# Fitting a nanobody to uracil-DNA glycosylase

How does a binder grip a surface where oily side chains sit among charged and polar ones? It must cover the former without depriving the latter of hydrogen-bond partners. This patch of helices and loops on an Actinomycetota uracil-DNA glycosylase poses that problem.

Target sequence: MNHPIFAGVHPSWNEVLEPLNESIIGIYESISHSDFIPKTDRILAPLHYPLDEIKVVIVGQDPYPNPEYADGFAFSVREEVAPFPASLINIFKELESDLGIALPSSGNLERWSAQGVMLINRTLTTTPGESHAHQRSGWLEITASIIGEVASRGVVGILWGGNAHQLADLFDESSVIKSAHPSPLSAYRGFFGSRPFSRANEVLINRGVTPILW

Starting nanobody: QVQLQESGGGLVQAGGSLRLSCAASGQTSSILAMGWFRQAPGKEREFVALIDWGNYIIYYADSVQGRFTISRDNAETTVYLQMNSLKPEDTAVYYCAAQLPRGYYFRRGFPYWGQGTQVTVSS

All structures and binding changes here are computed predictions, not measurements. Numbering runs sequentially along each chain rather than by an antibody scheme. Each mutant is made from the running best binder and compared with it, and only improvements carry forward.

## Ala33→Gly

Problem: Ala33 in CDR1 grazes target Leu213. Does glycine give better predicted affinity than the starting design has?

Solution: Yes, better predicted affinity, so the edit stays. Gly33 still only grazes that leucine, but binder Tyr59 gains packing against target Asn201, and binder Phe110 against target Thr210. Removing a methyl group may let neighbours settle closer.

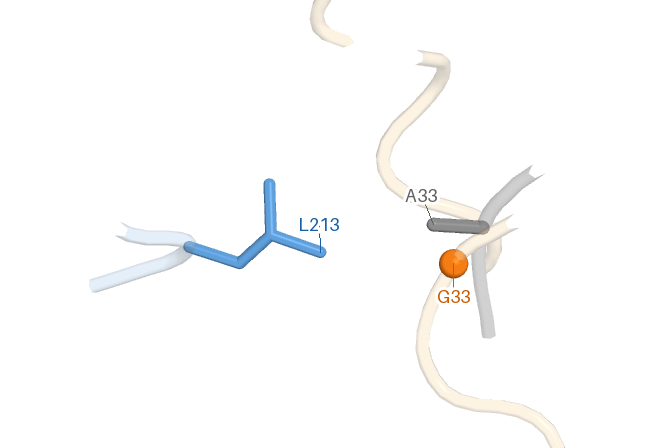
Ala33→Gly beside target Leu213, with the old side chain gray, the new one orange and target residues blue. Only one of the repeated predictions is pictured each time, with dashes for its possible hydrogen bonds; a bond that most other predictions lack is treated as absent in the text.

## Tyr59→Trp

Problem: Tyr59 in CDR2 lies against target Asn201, Ile205, Pro211 and Leu213, hydrogen-bonding to the asparagine. With tryptophan, is predicted binding up, down or flat?

Solution: Far down. The mutant cannot be placed reliably. Tryptophan is bulkier and lacks the hydroxyl, so it probably suits neither the space nor the polar partner.

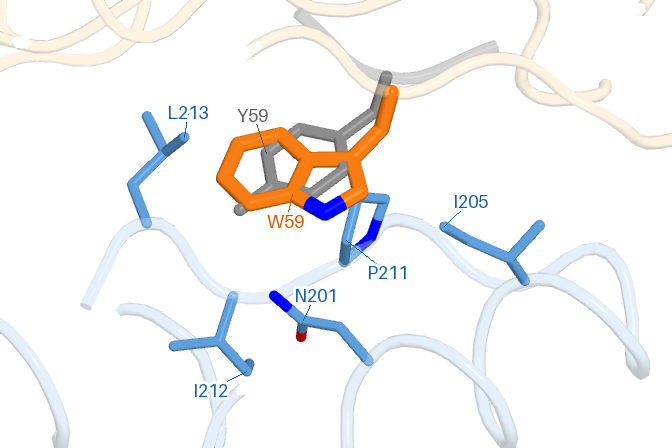
Tyr59→Trp among target Asn201, Ile205, Pro211, Ile212 and Leu213.

## Ile57→Asn

Problem: Ile57 in CDR2 rests on target Leu99 and Ile101. True or false: the asparagine mutant and the running best are predicted to bind about equally?

Solution: False; the mutant is predicted to bind worse. Asn57 hydrogen-bonds to the backbone of target Leu99, but the oily packing goes. Binder Tyr59 also loses its hydrogen bond and its contact with target Leu213, and binder Arg102 its salt bridge. One polar bond apparently cannot repay this.

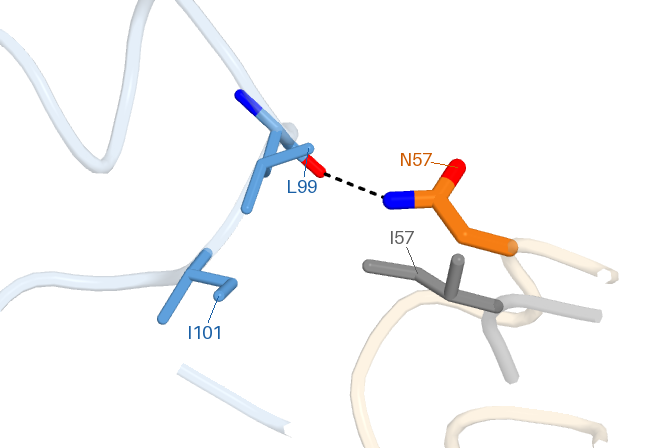
Ile57→Asn beside target Leu99 and Ile101.

## Arg102→Lys

Problem: Arg102 in CDR3 forms a salt bridge with target Glu79. What happens to predicted binding with lysine?

Solution: It is roughly unchanged. Lys102 finds no lasting partner, suggesting that the bridge contributes little.

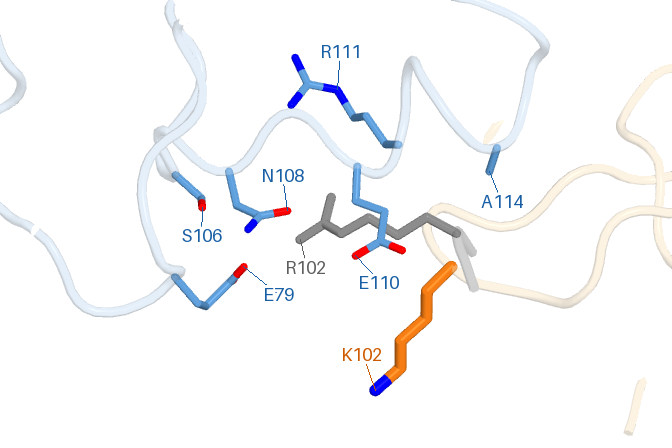
Arg102→Lys with target residues including Glu79, Glu110 and Arg111.

## Gly109→Ser

Problem: Gly109 in CDR3 brushes target Glu53 and Ala114. Is serine an upgrade?

Solution: No, a predicted downgrade. Ser109 hydrogen-bonds to target Lys55, while binder Arg102 loses its bridge. The new bond may not repay the cost of taking a hydroxyl out of water.

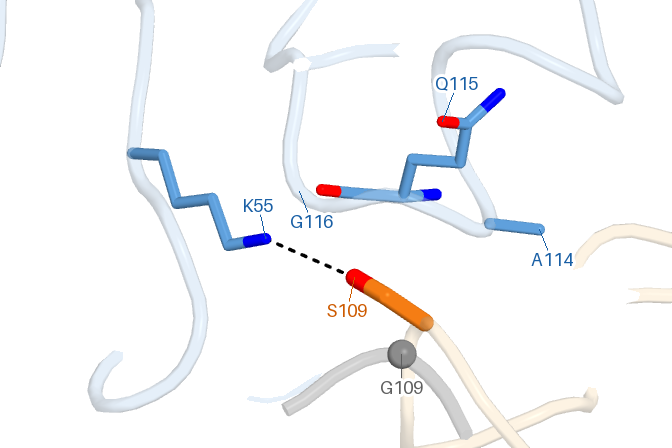
Gly109→Ser near target Lys55, Ala114, Gln115 and Gly116.

## Phe106→Met

Problem: Phe106 in CDR3 only skims target Glu53. Does methionine give better predicted affinity than the running best has?

Solution: No, predicted affinity is about equal. Met106 holds no steady contact, and the ring probably offers little to lose.

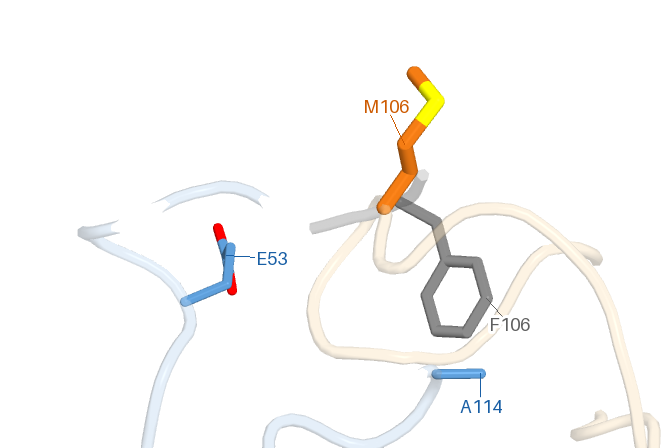
Phe106→Met near target Glu53 and Ala114.

## Arg102→Gly + Tyr105→Pro

Problem: In CDR3, Arg102 pairs with target Glu79, and Tyr105 leans on target Tyr49. After both edits, is predicted binding up, down or flat?

Solution: Flat. Gly102 has no stable partner, and Pro105 just reaches target Ala114. Neither old contact seems essential here, though the edits could offset each other.

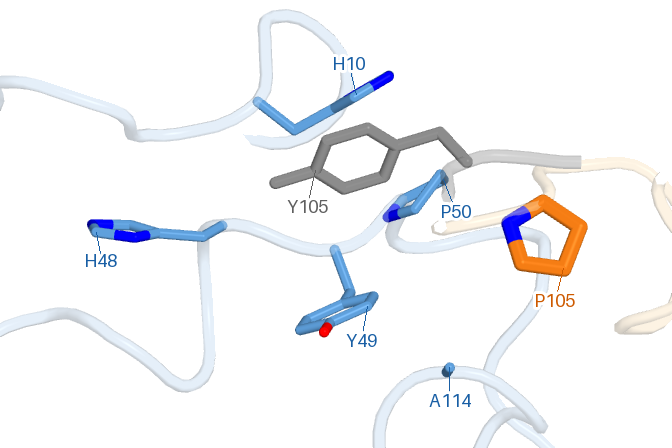
Tyr105→Pro with target His10, His48, Tyr49, Pro50 and Ala114.

## Leu32→Ile + Gly54→Asp

Problem: Leu32 in CDR1 grazes target Leu213, while Gly54 in CDR2 has no lasting contact. True or false: this mutant and the running best are predicted to bind about equally?

Solution: False; the mutant is predicted to bind better and becomes the running best. Binder Ile32 and Pro101 now pack against target Arg111, while Asp54 stays unengaged. The added packing may explain the gain, but neither edit can be credited alone.

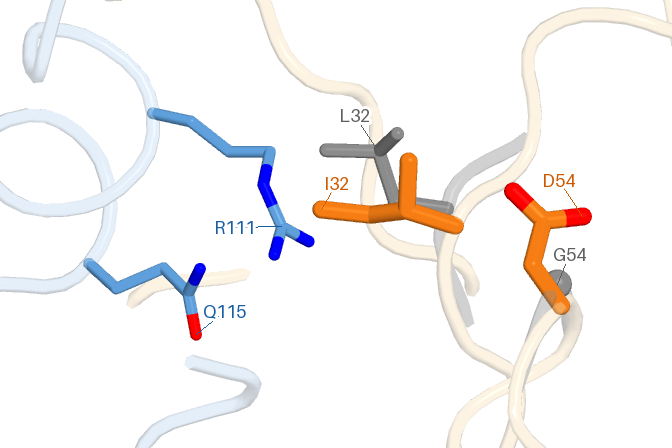
Leu32→Ile + Gly54→Asp with target Arg111 and Gln115.

## Ile32→Tyr + Phe106→Lys

Problem: Binder Ile32 rests on target Arg111, and binder Phe106 brushes target Pro50, Glu53 and Ala114. What happens to predicted binding with both edits?

Solution: Nothing much. Tyr32 spreads over target Arg111, Gln115 and Leu213 and hydrogen-bonds to the glutamine. However, Lys106 finds no steady partner and binder Pro101 leaves the arginine, so gains and losses may cancel.

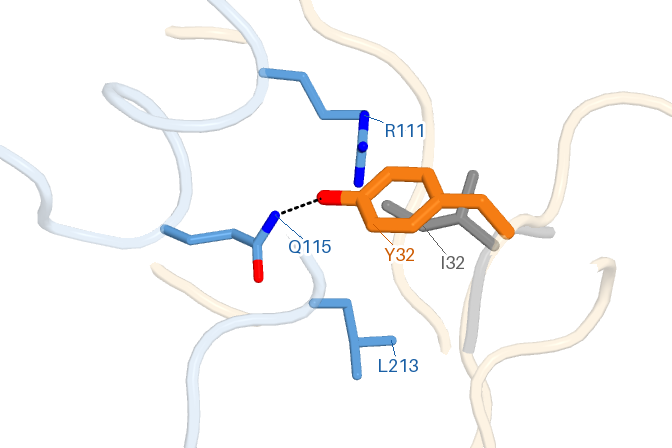
Ile32→Tyr beside target Arg111, Gln115 and Leu213.

## Phe106→Ile + Phe110→Leu

Problem: In CDR3, Phe106 still brushes target Pro50, Glu53 and Ala114, and Phe110 sits against target Thr210. Is this pair of edits an upgrade?

Solution: Yes, a predicted upgrade, and both stay. Ile106 lightly touches target Glu53, Lys55 and Thr210, and Leu110 keeps the threonine contact. Binder Arg107 gains hydrogen bonds to target Thr210 and the backbone of target Ile54, although binder Phe47 and Pro101 lose some packing. Smaller side chains may let the loop's backbone approach.

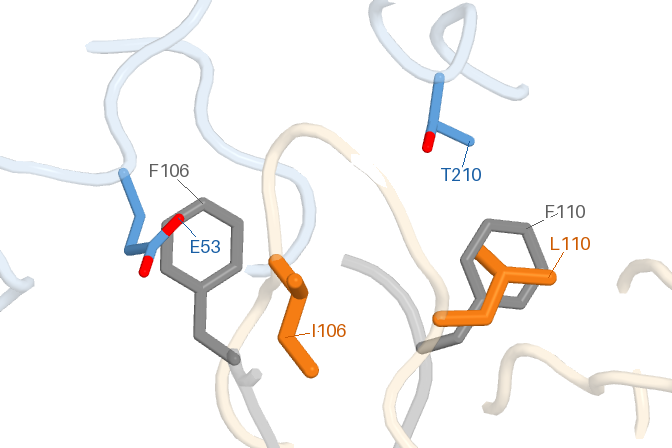
Phe106→Ile + Phe110→Leu near target Glu53 and Thr210, with the old binder overlaid on the new pose.

## Asn55→Trp + Tyr104→Val

Problem: Asn55 in CDR2 contacts target Ile101, and Tyr104 in CDR3 skims target Ala114. Do these edits give better predicted affinity?

Solution: No, poorer predicted affinity. Trp55 covers target Ile101 and Ala102, and Val104 still skims target Ala114, but binder Asp52 loses its packing against target Leu213. The large ring might displace CDR2, though either edit could be responsible.

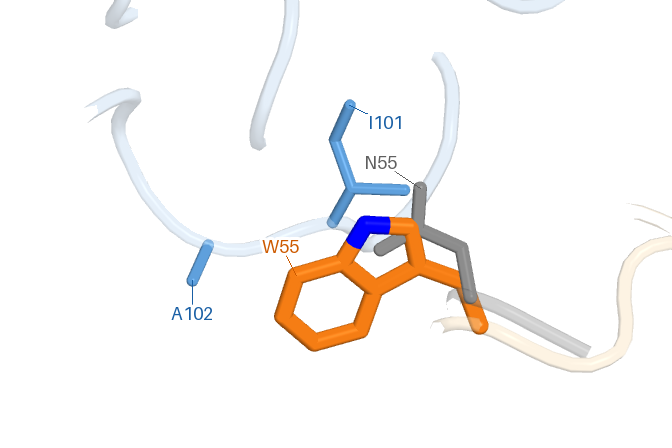
Asn55→Trp beside target Ile101 and Ala102.

## Gly109→Val

Problem: The backbone of binder Gly109 now hydrogen-bonds to target Thr210. With valine, is predicted binding up, down or flat?

Solution: Up, and valine stays. The pose shifts, with Val109 packing against target Ala114 and Gln115 and making a backbone-to-backbone hydrogen bond with the alanine. Binder Ile106 gains target His48 and Tyr49, and binder Tyr59 gains target Leu213, while binder Tyr105 and Arg107 give up contacts. A compact nonpolar group seems to suit this spot better than serine's hydroxyl, though their backgrounds differ.

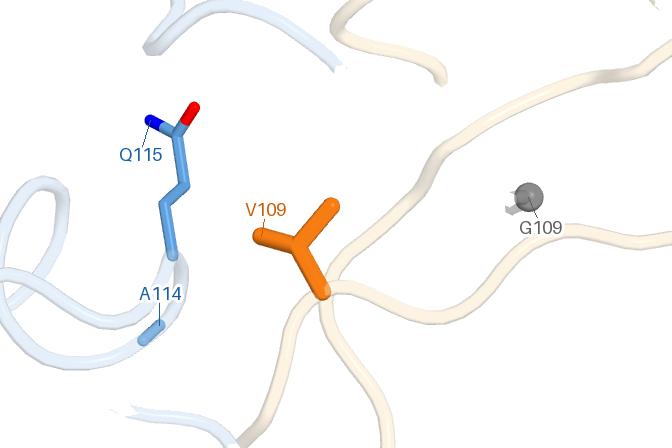
Gly109→Val beside target Ala114 and Gln115, with the old binder overlaid on the new pose.

## Ile51→Gly

Problem: Ile51 in CDR2 hardly reaches target Leu213. True or false: the glycine mutant and the running best are predicted to bind about equally?

Solution: False; the mutant is predicted to bind far worse, and no dependable pose emerges. So faint a contact cannot explain this. Isoleucine probably braces CDR2 from inside the nanobody.

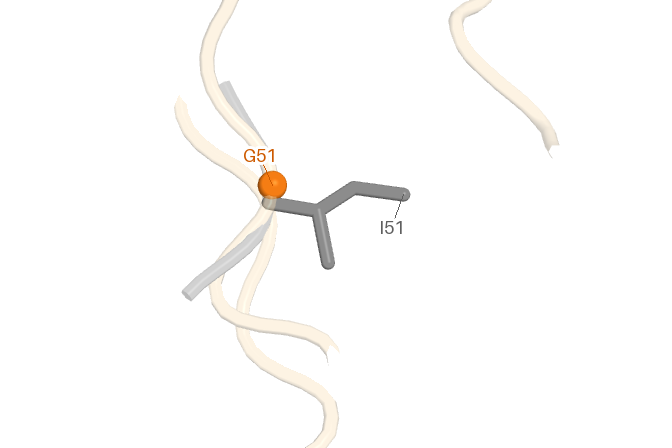
Ile51→Gly, with no target residue close enough to draw.

## Arg102→Gly

Problem: Binder Arg102 now has no lasting target contact. What happens to predicted binding with glycine?

Solution: It gets much weaker. Gly102 is also unengaged, but binder Ile106 and Arg108 lose target Tyr49, and binder Val109 loses its backbone bond. Since glycine is tolerated earlier alongside Pro105, its flexibility may be costly only in some loop contexts.

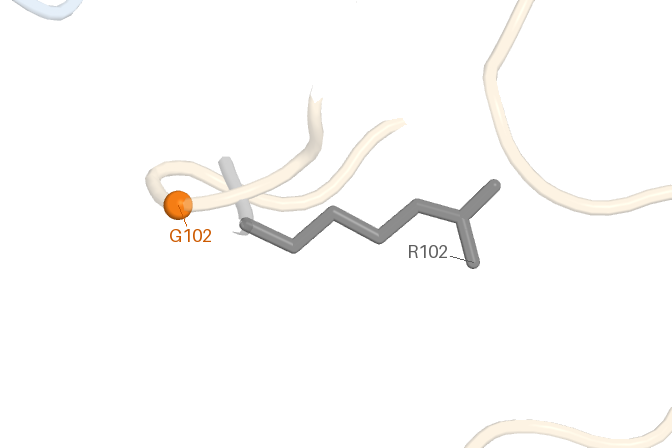
Arg102→Gly, with the old binder overlaid on the new pose and no target residue near enough to draw.

## Trp53→Phe + Tyr104→Pro

Problem: Neither Trp53 in CDR2 nor Tyr104 in CDR3 steadily touches the target. Is editing both an upgrade?

Solution: No, a large predicted downgrade. Neither new residue engages. Binder Ile32 and Phe47 gain packing, but binder Asp62 loses its hydrogen bond to target Asn206, binder Ile106 leaves target His48 and Tyr49, and binder Arg107 nears the like-charged target Arg42. Altered loop shapes may be responsible.

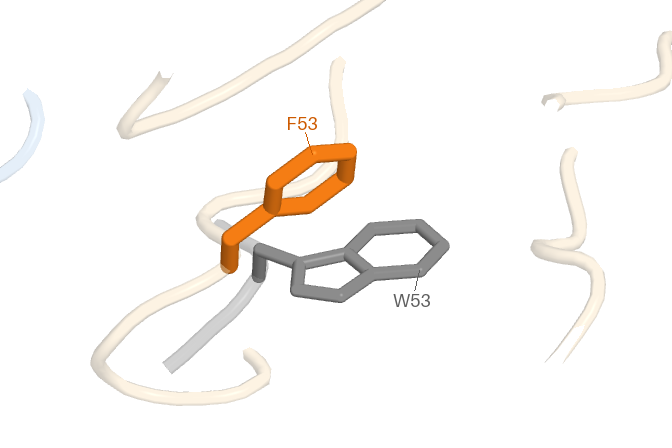
Trp53→Phe, with no target residue close enough to draw.

## Val109→Leu

Problem: Binder Val109 lies against target Ala114 and Gln115, bonded to the alanine's backbone. Does leucine give better predicted affinity?

Solution: No, far poorer predicted affinity. Leu109 keeps the backbone bond and the glutamine contact but stops packing against the alanine, and binder Phe47 loses target Ile205. Leucine is probably too long to sit as closely.

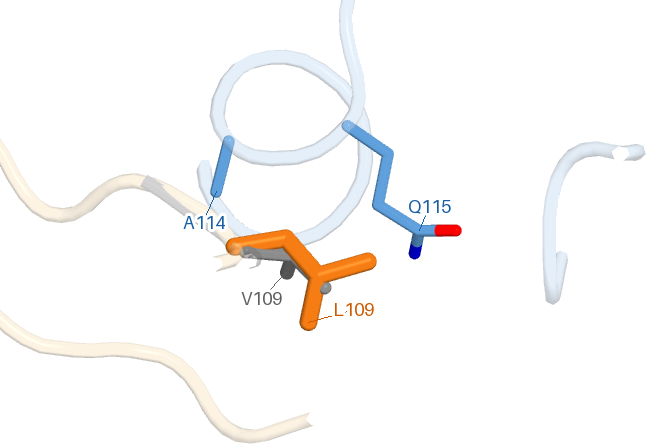
Val109→Leu beside target Ala114 and Gln115.

## Trp53→Phe

Problem: Binder Trp53 has no steady target partner. With phenylalanine as the only edit, is predicted binding up, down or flat?

Solution: Far down, so this edit is harmful even without Pro104. Phe53 stays unengaged, and binder Asp62 again loses its bond to target Asn206. Direct contacts offer no explanation, but the larger ring may support the binder's loops.

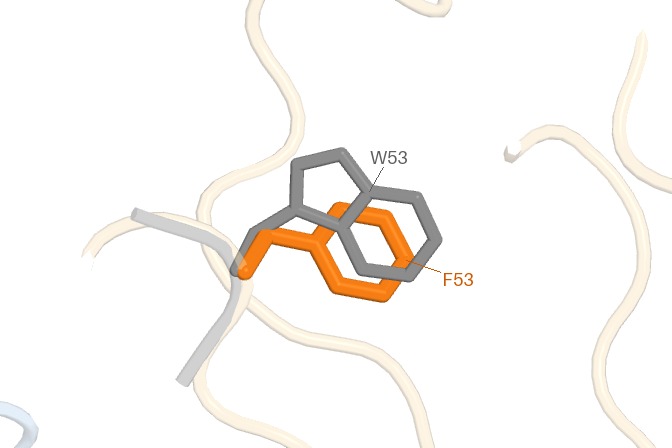
Trp53→Phe alone, with no target residue near enough to draw.

## What this target asks of a binder

The best design carries Leu32→Ile + Ala33→Gly + Gly54→Asp + Phe106→Ile + Gly109→Val + Phe110→Leu. It is predicted to bind far better than the start, with a confidently modelled interface.

Final sequence: QVQLQESGGGLVQAGGSLRLSCAASGQTSSIIGMGWFRQAPGKEREFVALIDWDNYIIYYADSVQGRFTISRDNAETTVYLQMNSLKPEDTAVYYCAAQLPRGYYIRRVLPYWGQGTQVTVSS

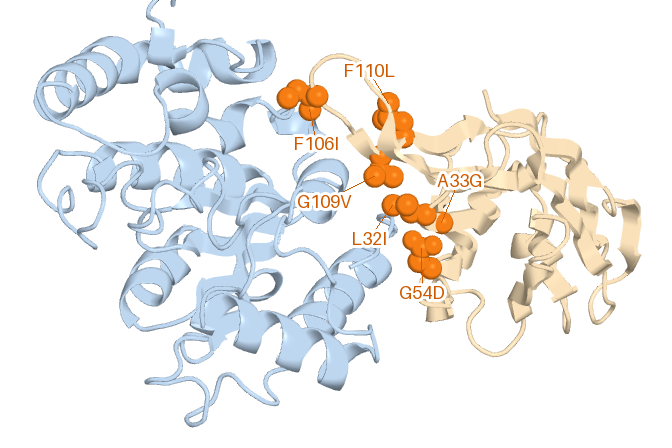
The final complex, with the target pale blue, the binder pale orange and the changed side chains as orange spheres.

The predictions favor a largely nonpolar center. Binder Phe37, Phe47, Leu50, Ile32 and Tyr59 together cover target Ile205, Thr210, Pro211 and Leu213, while binder Ile57 covers target Leu99 and Ile101. Polar links accompany this packing: binder Tyr59 and Asp62 hydrogen-bond to target Asn201 and Asn206 respectively, and binder Asp52 and Arg108 form salt bridges with target Arg111 and Glu53.

They also favor compact binder residues: glycine at 33, the aliphatic pair at 106 and 110, and valine rather than serine or leucine at 109. They disfavor tryptophan at 59 and a polar replacement such as asparagine at 57, and a new hydrogen bond alone promises nothing. Finally, they favor keeping binder Ile51, Trp53 and, in the final loop, Arg102, which make little or no target contact but probably position the residues that do.